Nanobody substitutions against a TonB-dependent receptor

A tryptophan on a helix was the landmark of this site on a TonB-dependent receptor from Alphaproteobacteria. Its side chain offered both a broad ring to pack against and an NH for hydrogen bonding. Nothing was assayed, and all structures and effects on binding described here were computed.

Target sequence: MRASSTDPLSQFTVDVVFFSGTEQFATETYQVSATTWYMAEQQALHMSVGSAYDNSRIPDLSRTANVRAA

Starting nanobody (VHH): EVQLVESGGGVVQPGGSLRLSCAASGFTLSTYGMYWYRQAAGIERELIASISTGGFTDYVDSVKGRFTISRDNSENTMYLQMNSLRAEDTGLYYCASRNYTLYNGPIEIESYWGQGTLVTVSS

Computed backbone of the complex, before any changes:
Amino acid sequence: MRASSTDPLSQFTVDVVFFSGTEQFATETYQVSATTWYMAEQQALHMSVGSAYDNSRIPDLSRTANVRAA
Amino acid sequence: EVQLVESGGGVVQPGGSLRLSCAASGFTLSTYGMYWYRQAAGIERELIASISTGGFTDYVDSVKGRFTISRDNSENTMYLQMNSLRAEDTGLYYCASRNYTLYNGPIEIESYWGQGTLVTVSS
């Protein structure tokens, strides 16, 4: 599903959790304006590319995003 | 082993109600975004309702105000309460979970699907 240009924007607090393999090692929190919660998660993932935790020295780096409870 | 099992589908008259269930096993339902999709004959599967880990919900316009997505974390089960059913709501209803992960490269989506439960709205 894609949000339309007529949908109102909402504010979301999104935690991006960083993993090395299966081990969580960091969390960064973003304030995101989006039309739906799942668009906010995707936007936060894109923003996390600029994080200090996006670091080539970290083996098997990955991350997921979770919108905090309202 | 991850499984999603839908139940609660059936035959109902227009204006009636049904409550669908999606029981999850092999993962904790509250840690994933959860979704309901439906598929009418000859039509692409469409997303109709979603609920985030934090409880935010979203609905397509055609069901807004009539359907309610919810979950019970103690039962590891998601629900879709469907009220004021119409003939156009007839279809196969699926629950799904999606996890968005960023590795080196594009965002990857892990998706798990149920087998579907049939809802028929007819007079």

Numbering ran sequentially along each chain, not by an antibody scheme. In the starting model, binder Tyr35, Ser50, Ser52 and Phe56 surrounded that tryptophan, Trp37, while framework Leu47 lay against target Tyr38. The binder's CDR3 loop reached further along the helix and onto a target strand. Each mutant was built on the best design so far, the incumbent, and compared with it.

Threonine in place of Ser52, in CDR2, ranked worse. The serine had rested against target Trp37, and the mutant could not be placed reliably on the target. There may have been too little room for threonine's extra methyl group beside the ring.

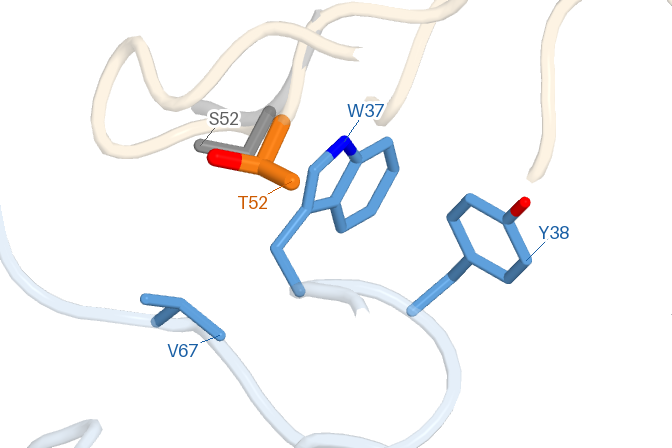
Threonine in place of Ser52, overlaid on the earlier pose near target Trp37, Tyr38 and Val67, with the old side chain gray, the new one orange and target residues blue. Throughout, dashed lines are the polar contacts of just the one model drawn; the discussion ignores those that don't recur across predictions.

Glutamate in place of Gly33, glutamine in place of Tyr100 and phenylalanine in place of Leu102 were together expected to reduce affinity. Binder Tyr100 had lain against target Gln42, while Leu102 touched target Leu45 and paired backbones with Arg63. With the new binding mode uncertain, no single substitution could be blamed.

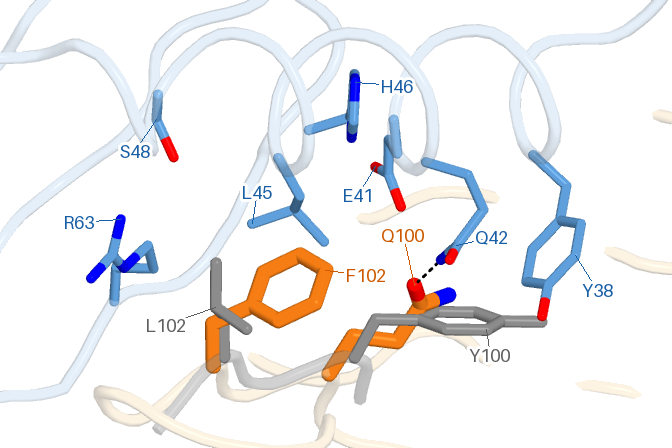
Phenylalanine in place of Leu102 and glutamine in place of Tyr100, near target Gln42, Leu45 and Arg63.

A mutant with aspartate in place of Tyr35, valine in place of Thr57 and lysine in place of Tyr100 came out behind in the prediction. No dependable complex emerged. Binder Tyr35, in CDR1, had covered target Trp37 and Tyr38, and a short, charged side chain was probably a poor partner for those rings.

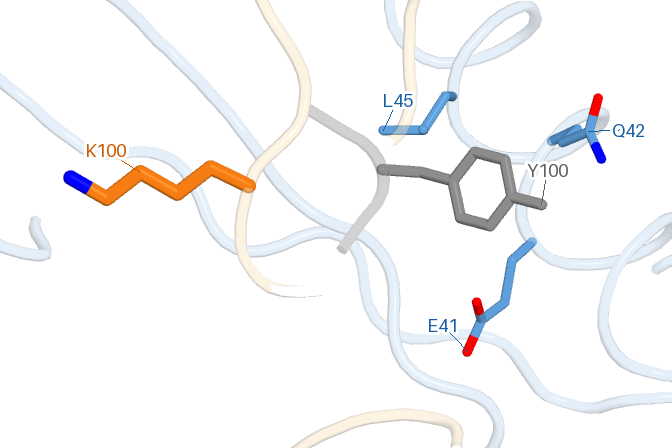
Lysine in place of Tyr100, overlaid on the earlier pose near target Glu41, Gln42 and Leu45.

Glutamine in place of Thr31, tryptophan in place of Tyr35 and methionine in place of Ser52 were predicted to be deleterious as a set. Thr31 had only grazed target Asn66, but the other two substitutions added bulk beside target Trp37. Crowding was plausible, though the model was too uncertain to show it.

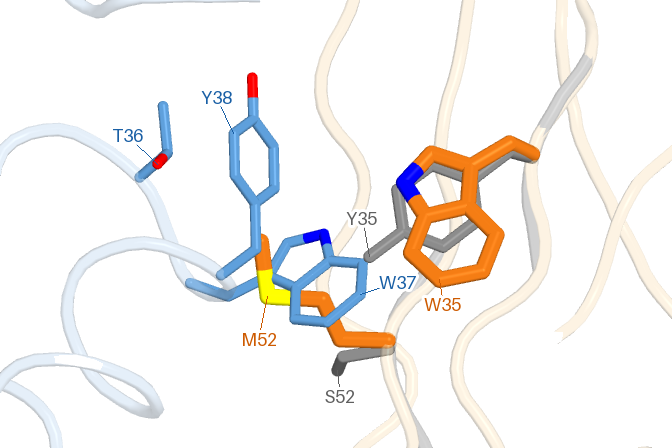
Tryptophan in place of Tyr35 and methionine in place of Ser52, overlaid on the earlier pose near target Trp37 and Tyr38.

Leucine in place of Gly33, alone, was expected to hurt. This CDR1 glycine had just brushed target Trp37, and the mutant found no convincing fit. Like the earlier glutamate, leucine may have needed space that was not there.

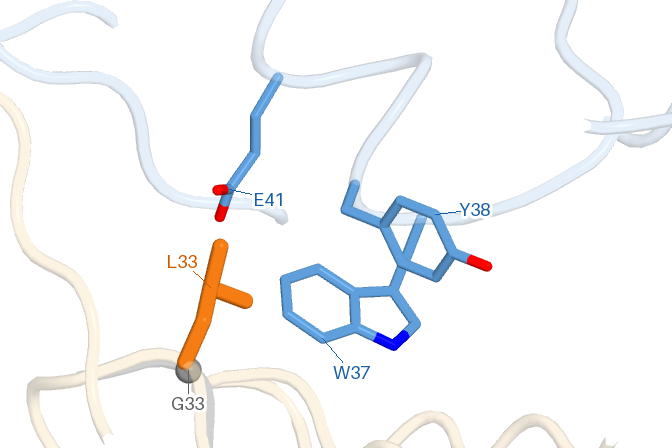
Leucine in place of Gly33, overlaid on the earlier pose near target Trp37, Tyr38 and Glu41.

In CDR2, valine in place of Ile51, isoleucine in place of Gly54 and methionine in place of Phe56 ranked worse. Of the original three, only Phe56 had made substantial contact, with target Phe12, Trp37, Val67 and Ala70. Without a trustworthy new structure, the cause stayed open.

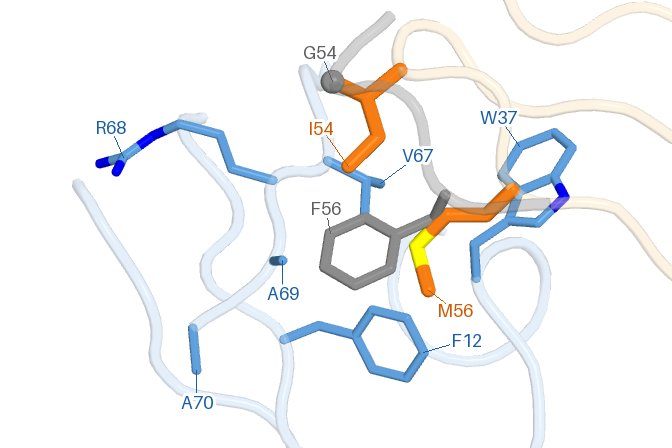
Methionine in place of Phe56 and isoleucine in place of Gly54, near target Phe12, Trp37, Val67 and Ala69.

Methionine in place of Ile107 was predicted to be deleterious. This CDR3 isoleucine had sat against Leu45 and His46 on the target helix, and the mutant's placement was uncertain. Both side chains were hydrophobic, so isoleucine's compact, branched shape may have mattered.

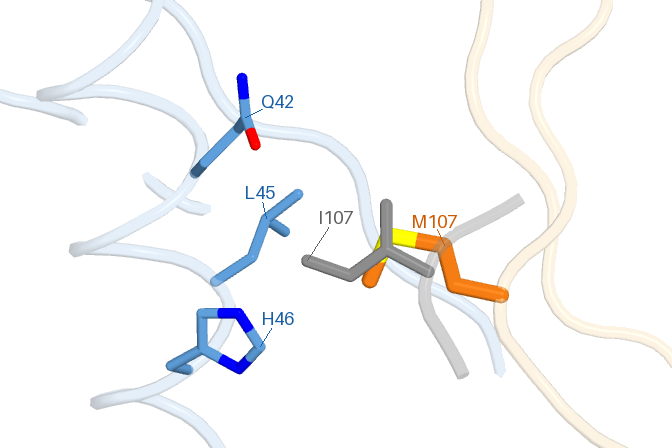
Methionine in place of Ile107, overlaid on the earlier pose near target Gln42, Leu45 and His46.

Phenylalanine in place of Tyr35, isoleucine in place of Ser50 and glutamate in place of Leu102 came out behind in the prediction. The mutant's contacts were unresolved, but chemistry suggested two costs. Isoleucine lacked the hydroxyl with which Ser50 had hydrogen-bonded to target Trp37, and glutamate would have brought a charge beside target Leu45.

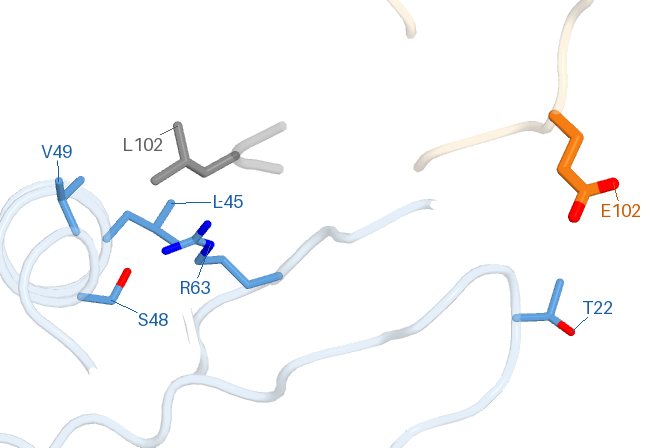
Glutamate in place of Leu102, overlaid on the earlier pose near target Leu45, Val49 and Arg63.

Asparagine in place of Asp58, aspartate in place of Thr101 and tyrosine in place of Ile107 were jointly expected to reduce affinity. Binder Asp58 had been peripheral, and Thr101 had touched target Thr64. Disturbing Ile107's fit on the helix may have contributed, but no reliable pose was available to check. The starting design remained the incumbent.

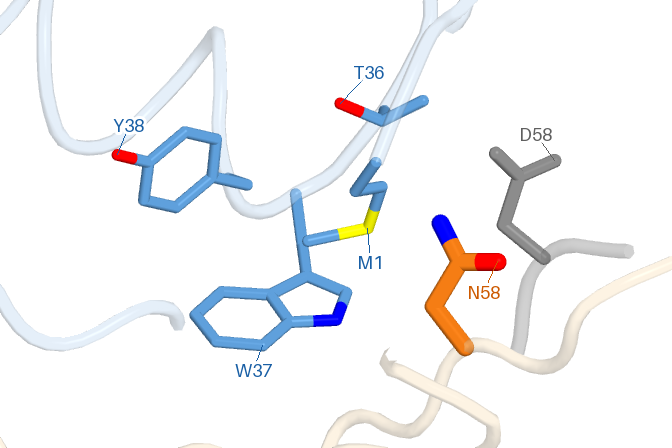
Asparagine in place of Asp58, near target Thr36, Trp37 and Tyr38.

Tryptophan in place of Tyr35, valine in place of Phe56 and isoleucine in place of Leu102 ranked better, and all three were carried forward. Binder Trp35 and Ile102 kept their predecessors' contacts. Val56 gave up target Phe12 and Ala70, stayed against Trp37 and Val67, reached Ala69 and gained a backbone hydrogen bond to Trp37. The smaller side chain may have let CDR2 settle closer, although its effect was not isolated.

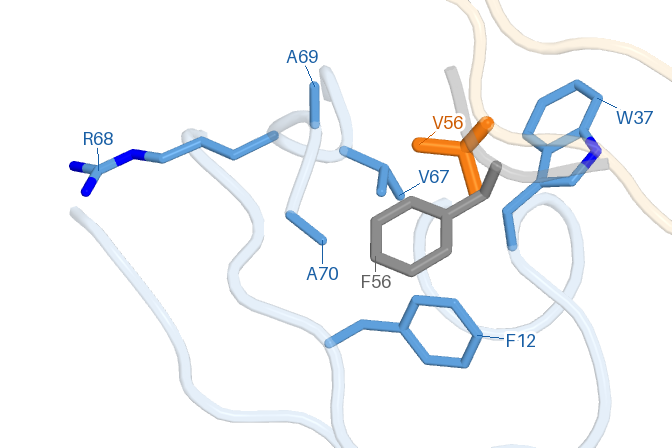
Valine in place of Phe56, near target Phe12, Trp37, Val67 and Ala69.

Phenylalanine in place of Tyr100 was expected to enhance affinity and joined the incumbent. The ring still met target Gln42 but now also lay against Tyr38, and a backbone hydrogen bond to target Thr64 appeared. Only a hydroxyl had been removed, which perhaps let the ring sit against the helix without burying a polar group.

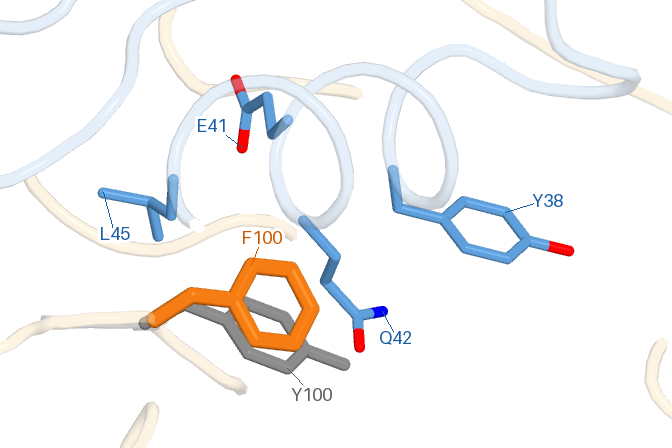
Phenylalanine in place of Tyr100, near target Tyr38 and Gln42.

Leucine in place of Val56, serine in place of Tyr103 and methionine in place of Ile107 were expected to hurt. Leu56 reached target Phe12 and Arg68 but lost the backbone hydrogen bond to Trp37. Ser103 hardly reached target Ser62, where tyrosine had packed, and binder Phe100 came away from Tyr38. Met107 kept isoleucine's partners, so its own contacts explained nothing.

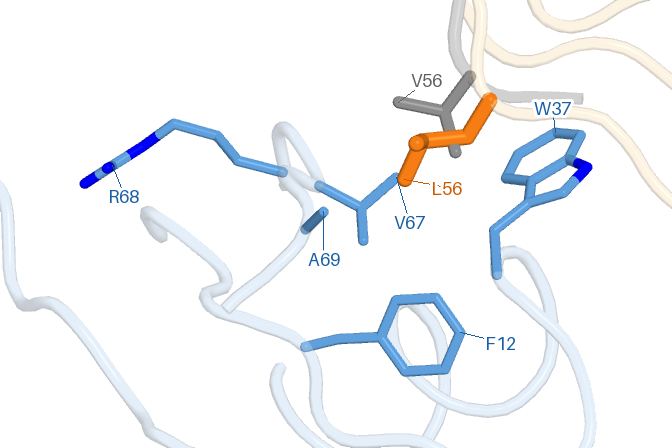
Leucine in place of Val56, near target Phe12, Trp37, Val67 and Arg68.

Glycine in place of Thr57, with tyrosine in place of both Ile102 and Ile107, ranked far worse. Tyr102 kept the backbone pairing with target Arg63 but traded Leu45 for Val49, while Tyr107 held Leu45 and lost Gln42 and His46. Binder Val56's hydrogen bond to Trp37 and Phe100's contact with Tyr38 also disappeared. The larger rings may have shifted the whole binder, and new CDR2 hydrogen bonds to target Asn66 and Val67 evidently did not compensate.

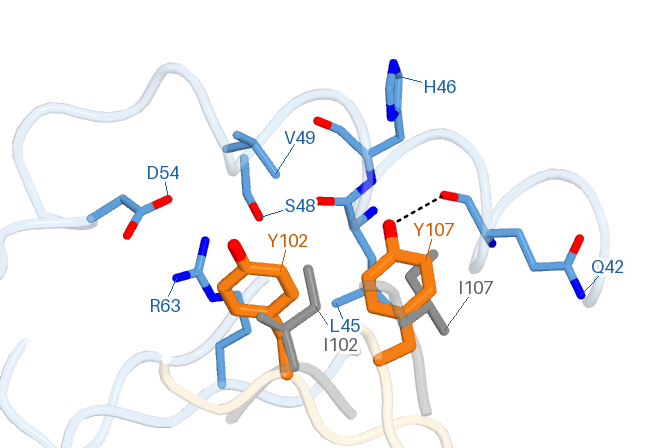
Tyrosine in place of Ile102 and Ile107, near target Leu45, His46, Val49 and Arg63.

Phenylalanine in place of Ile107 came out behind in the prediction. Like tyrosine, it kept target Leu45 but lost Gln42 and His46, and binder Phe100 again left Tyr38. Binder Tyr103 gained a hydrogen bond to target Asp60, apparently too little in return. This single substitution suggested that a flat ring fitted this stretch of helix poorly.

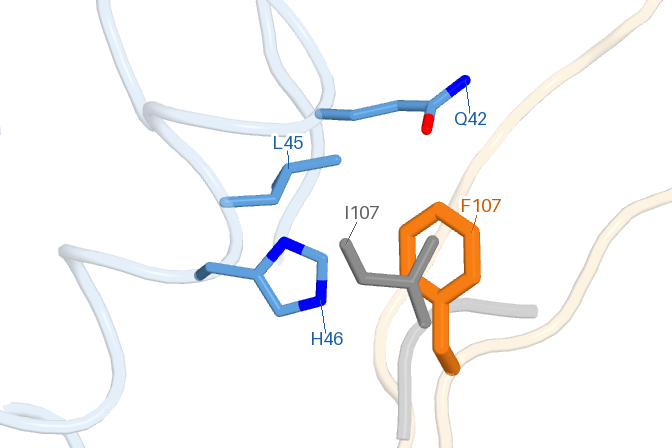
Phenylalanine in place of Ile107, near target Gln42, Leu45 and His46.

Tyrosine in place of Trp35, serine in place of Gly54 and isoleucine in place of Thr101 were predicted to be beneficial, making this mutant the incumbent. The restored Tyr35 covered target Trp37 and Tyr38, as tryptophan had. Where glycine had scarcely made contact, Ser54 hydrogen-bonded to the backbone of target Val67 and Ala69 and nestled against Arg68. Ile101 added packing on target Ser62. Either gain could have helped, but the three substitutions were not separated.

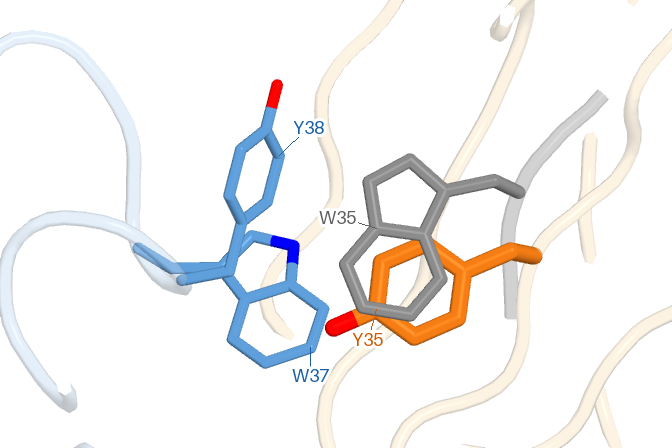
Tyrosine in place of Trp35, near target Trp37 and Tyr38.

Leucine in place of Tyr35, threonine in place of Ser54 and glycine in place of Asp58 came out far behind in the prediction, with no credible binding pose. The mutant lost the ring facing target Trp37 and Tyr38, added a methyl beside the target backbone, and removed a side chain that by then rested on target Thr36. Any of these could have contributed.

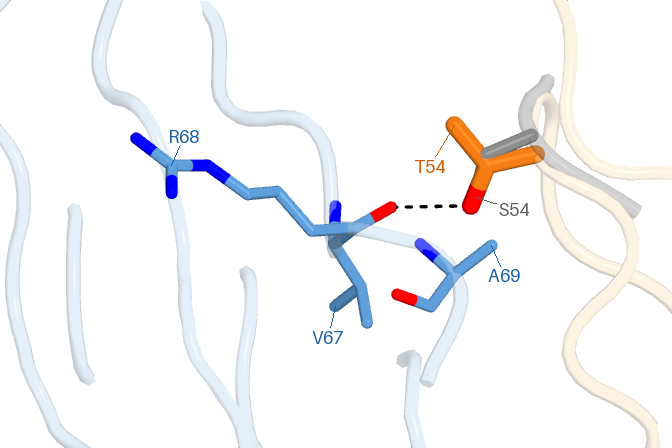
Threonine in place of Ser54, near target Val67, Arg68 and Ala69.

The best design overall therefore differed from the start by Ser54, Val56, Phe100, Ile101 and Ile102. It ranked far better than the starting nanobody, and its interface was modelled with confidence.

Final sequence: EVQLVESGGGVVQPGGSLRLSCAASGFTLSTYGMYWYRQAAGIERELIASISTSGVTDYVDSVKGRFTISRDNSENTMYLQMNSLRAEDTGLYYCASRNFIIYNGPIEIESYWGQGTLVTVSS

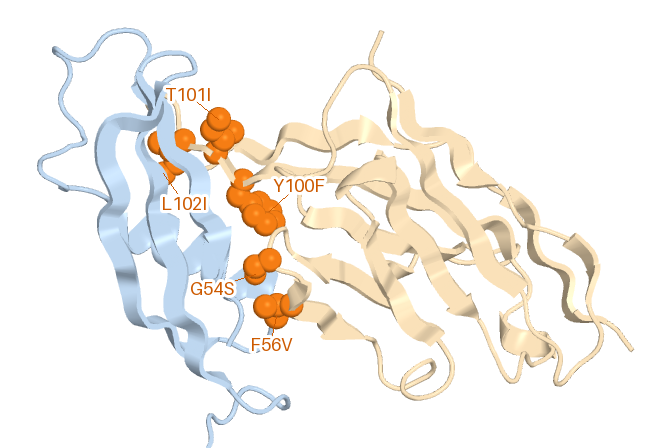
The whole final complex, with the target pale blue, the binder pale orange and side chains that differ from the start as orange spheres.

The predictions favored a binder that enclosed target Trp37 and Tyr38 without crowding them. That meant tyrosine or tryptophan at binder position 35, phenylalanine at 100, and small residues nearby: Gly33, Ser52 and the hydrogen-bonding Ser50. Val56 and Ser54 added hydrogen bonds to Trp37 and the target backbone, though both were judged only in combinations. In CDR3, the models preferred branched aliphatic residues at 102 and 107 against target Leu45, with position 102 pairing backbones with Arg63, and binder Ile101 and Tyr103 covering target Ser62. They disfavored added bulk at 33 or 52, methionine or an aromatic ring at 107 and, less certainly, charges at 35, 100 or 102.